# Substitutions in a minibinder against DsbD

A cysteine on an exposed β-strand marks this site on the target, the N-terminal domain-containing DsbD thiol:disulfide interchange protein from Deinococcus. A 65-residue minibinder pairs its own strand with that one and brings two helices alongside. Every structure and outcome here is computed, and none is an experimental measurement.

Target sequence: MIPALLLAATLGGAPSVPALTVSVRPPPGVGFNVRGPSLITVQAGTYRREFPLTGVPDPTYPDAFRAVRPLSVRLPARVRGPVTLHAHLFLCDRVSGVCTVQEHTRRVTLKAGTTVPVVLQLPAER

Starting binder: MSSKPREIAIPGPDNPDFPLLVELFKLAQKTEDPEIKAKIYRIIDELLEKYREEIEEAKRKREKQ

Modelled complex:
Amino acid sequence: MIPALLLAATLGGAPSVPALTVSVRPPPGVGFNVRGPSLITVQAGTYRREFPLTGVPDPTYPDAFRAVRPLSVRLPARVRGPVTLHAHLFLCDRVSGVCTVQEHTRRVTLKAGTTVPVVLQLPAER
Amino acid sequence: MSSKPREIAIPGPDNPDFPLLVELFKLAQKTEDPEIKAKIYRIIDELLEKYREEIEEAKRKREKQ
Repeated sequence: MIPALLLAATLGGAPSVPALTVSVRPPPGVGFNVRGPSLITVQAGTYRREFPLTGVPDPTYPDAFRAVRPLSVRLPARVRGPVTLHAHLFLCDRVSGVCTVQEHTRRVTLKAGTTVPVVLQLPAER
Repeated sequence: MSSKPREIAIPGPDNPDFPLLVELFKLAQKTEDPEIKAKIYRIIDELLEKYREEIEEAKRKREKQ
């Protein structure tokens, strides 16, 4: 089919395409603690980089982000194939006031010319 | 491989030792040696013991929701 060839050509020719996107989705009522720096670490062999999660501060709740943006990760072309994502997250439940630190690990495979979407759906409160 | 996440309850951000806890958790995350990482978590646990009552009270409120 002609559309499949067009898609392959456009994706393969875009060197600025992010390697992956990371969305972190806490359960309802749980937000990101602004005083605890939440971050994603991307590791592949000797490559290791930390990417902070950023959000919109809430003036009425100075200790919590109102929302956090999905992370777009651009990596050197030499970083391909299997990578490990380490999430280190500072969270607070707005209703109970219970705060936690959570650590998550995910393995993904990077593909040339494509953006790999990663969604970290955080488990409900324990 | 998706390993089971580690989750640790901590006191809220107004607690006077919260900045220290943040730095200890950051250090633990950056440390790859499992023996050293375990020692860092032991220090965290000792610090959290000072606030055990505060943490347990917050957990009880959560259970009533």

Each mutant is made from, and compared with, the reference, meaning the best design so far. Substitutions are always in the binder.

## 1. M1N

M1, at the tip of the binder's N-terminal loop, rests against target R107. Is the M1N mutant predicted to be a poorer binder than the reference?

Result: No, an equivalent one, and the reference stays. N1 has no lasting contact with the target, so the methionine's contact probably contributes little.

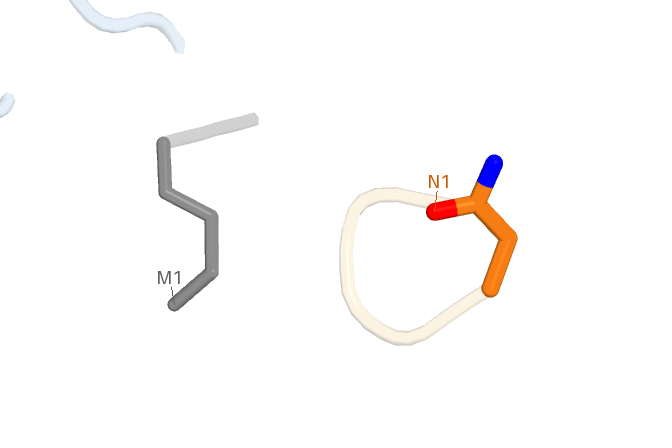
M1N with the old binder laid onto the new pose, old side chain gray and new orange; target residues, blue in close-ups, are too distant to appear here. The close-ups each come from a single predicted structure, whose polar contacts are dashed; the text counts only contacts that most of the models share.

## 2. P13K and F25H

Binder loop residue P13 lies against target R35 and hydrogen-bonds to it through the backbone. F25, in the first helix, covers target H88, F90 and V101. Would P13K with F25H change predicted binding?

Result: Yes, the mutant is predicted to bind far more weakly. It has no reliable modelled pose, so new contacts cannot be read. Losing proline's rigidity or putting a polar ring on a hydrophobic patch could each be responsible.

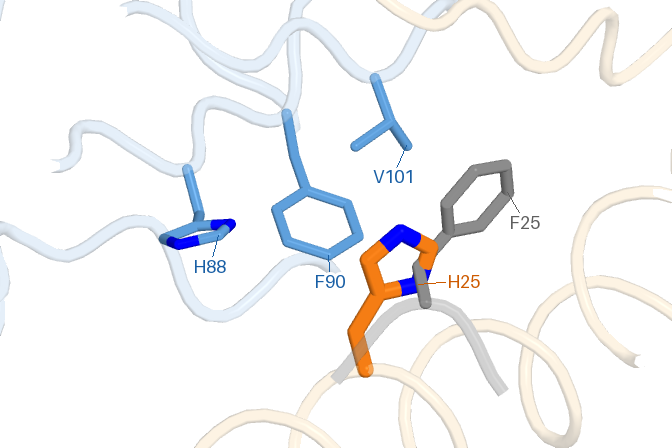
F25H with target H88, F90 and V101.

## 3. R62M

R62, in the binder's second helix, touches target S96, V98 and E125, forming a salt bridge with the last. Is predicted binding preserved in R62M?

Result: No, it is reduced. M62 keeps only the contact with target S96. Methionine is long but uncharged, which suggests that this position benefits from a positive charge able to reach an acidic partner.

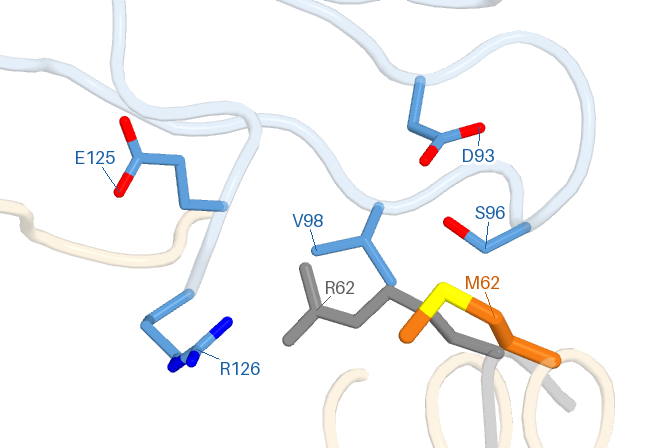
R62M with target D93, S96, V98, E125 and R126.

## 4. K4E and A9T

K4, in the binder's N-terminal loop, has no stable contact, and strand residue A9 only grazes target C99 and T100. Tighter or looser predicted binding after K4E with A9T?

Result: Much tighter, and this mutant becomes the reference. T9 packs against target V98 and T100, while E4 sits near the like-charged target E103. Binder G12 gains a backbone hydrogen bond to target G97, and binder I10 shifts from target T100 and V101 to F90. Threonine's branched side chain suits a strand and may improve the pairing, but neither substitution is tested alone.

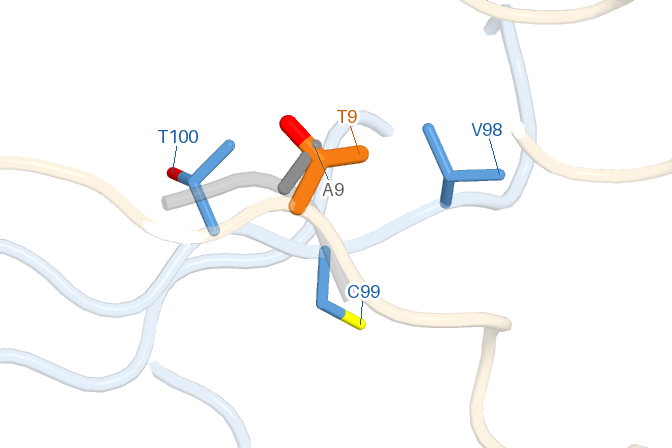
A9T with target V98, C99 and T100.

## 5. K26D and Q29F

In the binder's first helix, K26 leans on target P37, and Q29 both touches and hydrogen-bonds to target H88. In which direction do K26D and Q29F together shift predicted affinity?

Result: Downward. D26 still touches target P37 and F29 still meets target H88, but the hydrogen bond is gone. That loss may matter, as may the charge reversal; this pair alone cannot separate them.

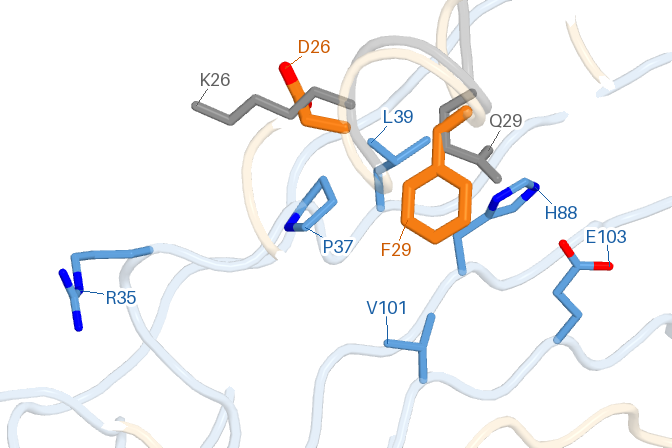
Q29F and K26D with target R35, P37, L39, H88, V101 and E103.

## 6. Q29F

Here only Q29, the binder's hydrogen-bonding partner for target H88, changes. Does Q29F make the binder less effective in the predictions?

Result: Yes, less effective. F29 spreads over target H88, F90, V101 and E103, yet it cannot make the hydrogen bond, and binder I10 and F18 both lose target F90. The ring apparently trades away useful interactions for its broader footprint.

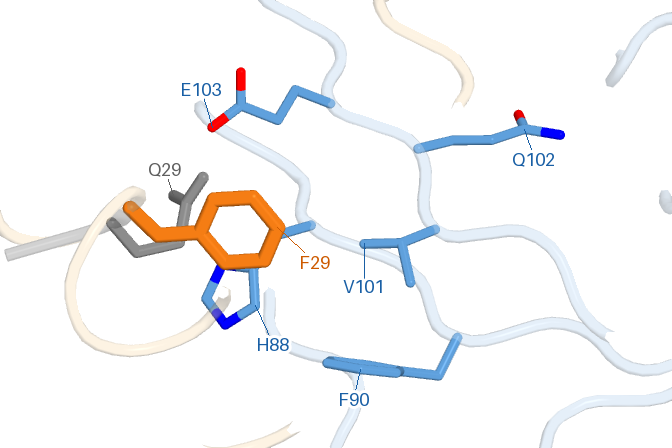
Q29F with target H88, F90, V101, Q102 and E103, the old binder laid onto the new pose.

## 7. E4Y and P11V

Binder E4 lies near target E103, and P11, just past the binder's strand, brushes target V98 and C99. Is the mutant carrying E4Y and P11V predicted to be a poorer binder?

Result: Yes, a far poorer one. Y4 hardly reaches target E103. V11 gains a backbone hydrogen bond to target C99, but binder T9, I10 and G12 lose their respective links to target V98, F90 and G97. Proline may hold this loop in a useful shape, though E4Y could share the blame.

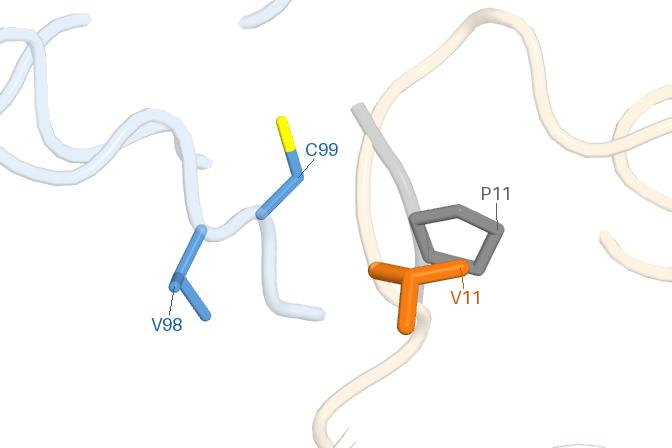
P11V with target V98 and C99.

## 8. K26D

This time the only change is at binder K26, whose long side chain rests on target P37. Would K26D alter predicted binding?

Result: Yes, it is predicted to be weaker. D26 makes no lasting contact. Since aspartate also appears in mutant 5, where it does touch target P37, contact loss may not be the whole story: it also reverses the charge and is a poor helix former.

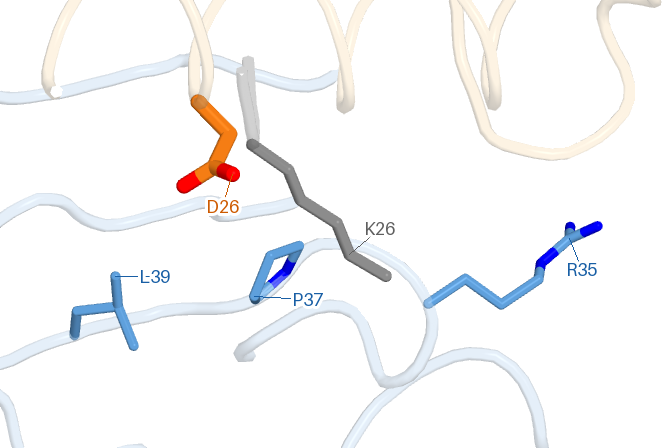
K26D with target R35, P37 and L39.

## 9. I8Y

I8, in the binder's strand, pairs with target V101 through a backbone hydrogen bond. Is predicted binding preserved in I8Y?

Result: No, it is reduced. Y8 keeps that bond, and binder D14 gains a salt bridge with target R35, but binder T9, I10 and G12 let go of target V98, F90 and G97. The larger ring probably disturbs how the strand sits.

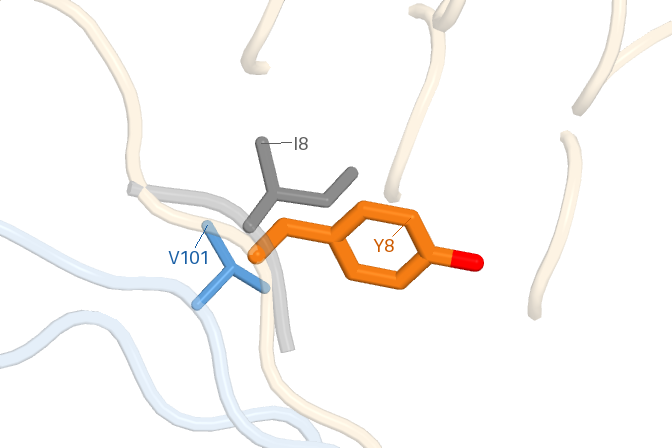
I8Y with target V101.

## 10. A58L

A58, in the binder's second helix, sits against target V98. Tighter or looser predicted binding after A58L?

Result: Looser. L58 still touches target V98, but binder T9 no longer does. Binder G12 loses its bond to target G97, and binder I10 moves from target F90 to T100 and V101. Leucine seems too bulky for a space that alanine fits.

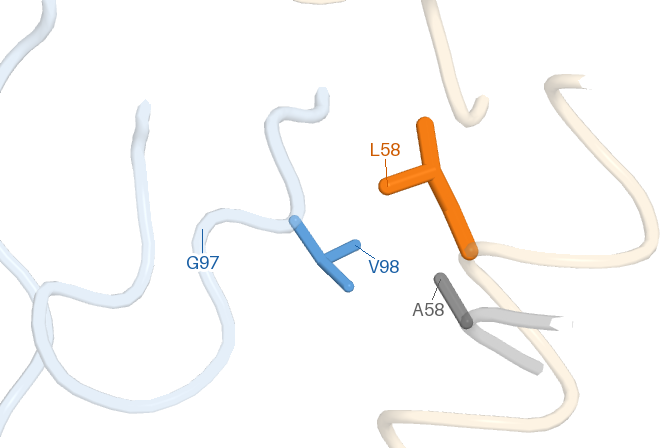
A58L with target G97 and V98.

## 11. E4D and A58R

Binder E4 is close to the acidic target E103, and binder A58 contacts target V98. Which way do E4D and A58R shift predicted affinity?

Result: Sharply downward. D4 has no persistent contact, and R58 hydrogen-bonds to the backbone of target G97, while binder G12 loses its own bond there. Binder T9 and I10 shift as they do with A58L. Crowding at position 58 would fit both mutants, although the part played by E4D is unknown.

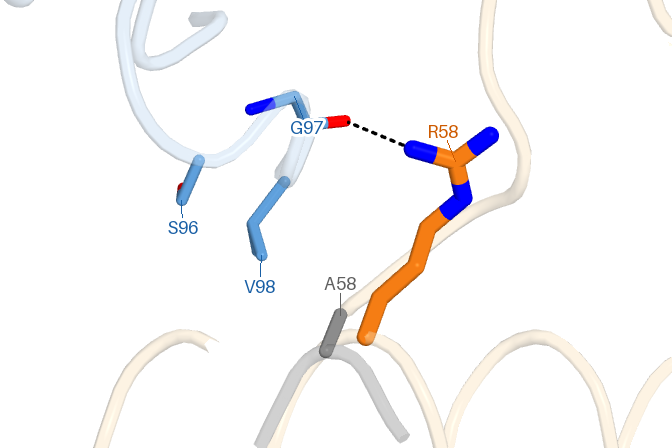
A58R with target S96, G97 and V98.

## 12. P5A and I8V

Binder loop residue P5 skims target E103, and binder I8 makes a backbone bond with target V101. Do P5A and I8V together make the modelled binder less effective?

Result: Yes, less effective. A5 reaches target H104 and V8 keeps the backbone bond, but binder I10 and F18 leave target F90, and binder G12 releases target G97. Isoleucine may be the best-fitting size of those tried at position 8, though a more flexible loop could also explain the decline.

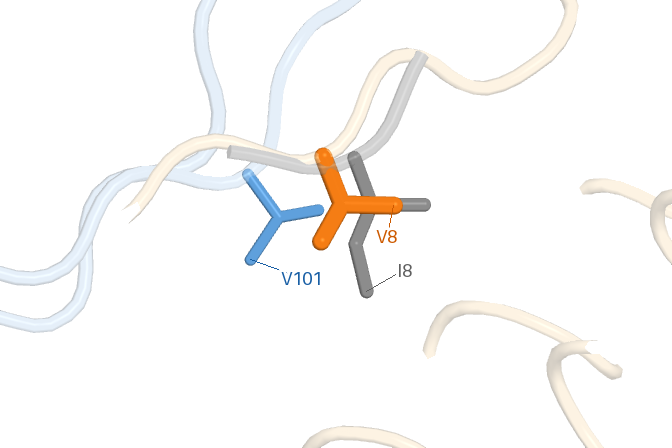
I8V with target V101.

## 13. K30R

K30, in the binder's first helix, has no consistent target contact in the reference. Is K30R predicted to be a poorer binder?

Result: Yes, far poorer. R30 forms a salt bridge with target E50, while binder G12 loses its bond to target G97. Reaching for the bridge might pull the binder out of position, but the contacts do not account for so large a drop.

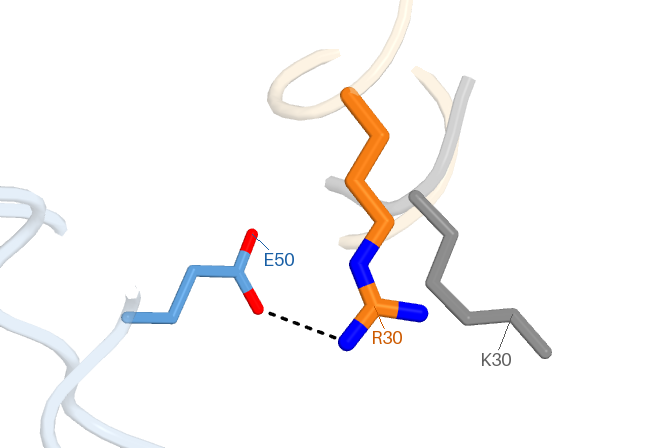
K30R with target E50.

## 14. E7D

E7, in the binder's strand, lies against target T100 and Q102, near the like-charged target E125. Would E7D change predicted binding?

Result: Yes, it is predicted to be stronger, and E7D joins the reference. D7 keeps target Q102 and is no longer close to target E125, so the shorter side chain may ease repulsion. Binder R62 gains a salt bridge with target D93, although the backbone bond from binder R6 to target E103 drops out of this model.

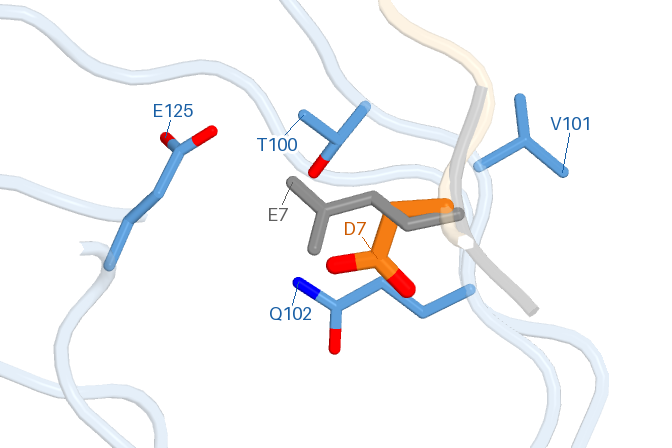
E7D with target T100, V101, Q102 and E125.

## 15. F18H

F18, in the binder's first helix, touches target N33, R35 and F90. Is predicted binding preserved in F18H?

Result: Preserved and improved, so F18H is carried forward. H18 hydrogen-bonds to target N33 and lies against target C99. Binder R62 also gains a bond to the backbone of target P28, while binder I10 leaves target F90. Histidine probably suits this partly polar spot by offering both a flat ring and a hydrogen bond.

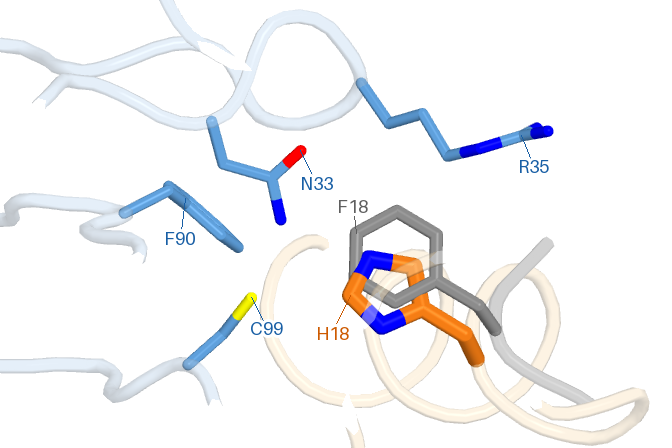
F18H with target N33, R35, F90 and C99.

## 16. S3D

S3, in the binder's N-terminal loop, makes no regular contact with the target. Tighter or looser predicted binding after S3D?

Result: Neither, really, and the reference is unchanged. D3 also stays clear of the target, so its charge presumably has little to act on.

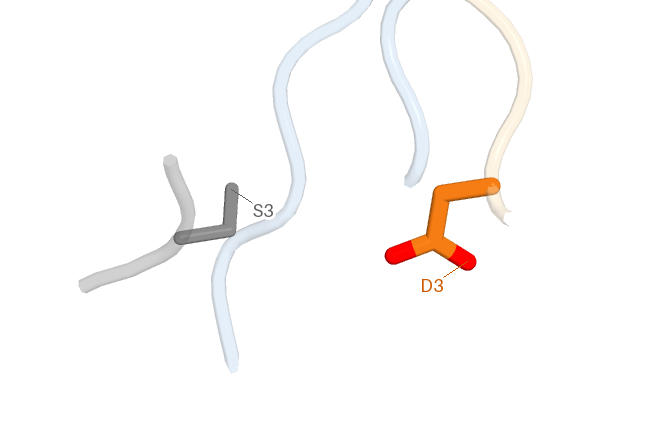
S3D with the old binder laid onto the new pose and no target residue near enough to draw.

## 17. R6K and F25Y

In this reference model, binder strand residue R6 again has its backbone bond to target E103, and binder F25 covers target F90 and V101. In which direction do R6K and F25Y move predicted affinity?

Result: Downward. Y25 keeps both contacts and adds a hydrogen bond to target E103, whereas K6 loses the backbone bond and only grazes target V101. The end of the strand may loosen, or the hydroxyl may compete for target E103; the two substitutions are not separated.

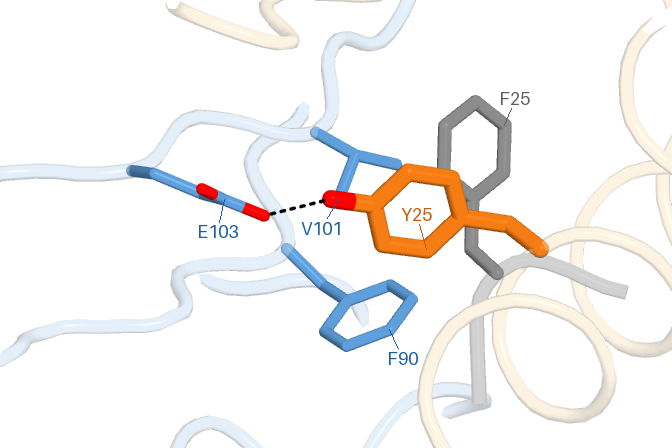
F25Y with target F90, V101 and E103.

## The resulting design

The best design is mutant 15, which carries K4E, E7D, A9T and F18H. It is predicted to bind far better than the starting binder, with a confidently modelled interface.

Final binder: MSSEPRDITIPGPDNPDHPLLVELFKLAQKTEDPEIKAKIYRIIDELLEKYREEIEEAKRKREKQ

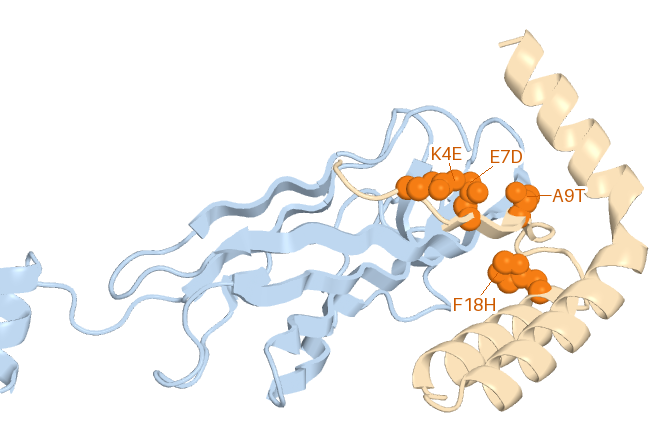
The final complex, target pale blue and binder pale orange, with side chains that differ from the start as orange spheres.

## What this target wants

The predictions favor a paired strand, with binder R6, I8 and I10 bonding through their backbones to target E103, V101 and C99. Along it they prefer a short acid at position 7, isoleucine at 8 and, tested only together with E4, threonine at 9 over target V98 and T100.

In the binder's first helix, they favor a hydrogen-bonding ring at 18 for target N33, lysine at 26 against target P37, and glutamine at 29 beside target H88. F25 covers target F90 and V101, and both mutants that replace it fare worse, though each has another substitution. In the second helix, they favor a small side chain at 58 against target V98 and arginine at 62 near target D93.

The predictions argue against bulk at binder positions 8, 29 and 58, aspartate at 26 and arginine at 30, and less conclusively against replacing the loop prolines. Positions 1 and 3 tolerate the changes tried. A new hydrogen bond or salt bridge is no assurance of better predicted binding, especially when contacts along the paired strand give way.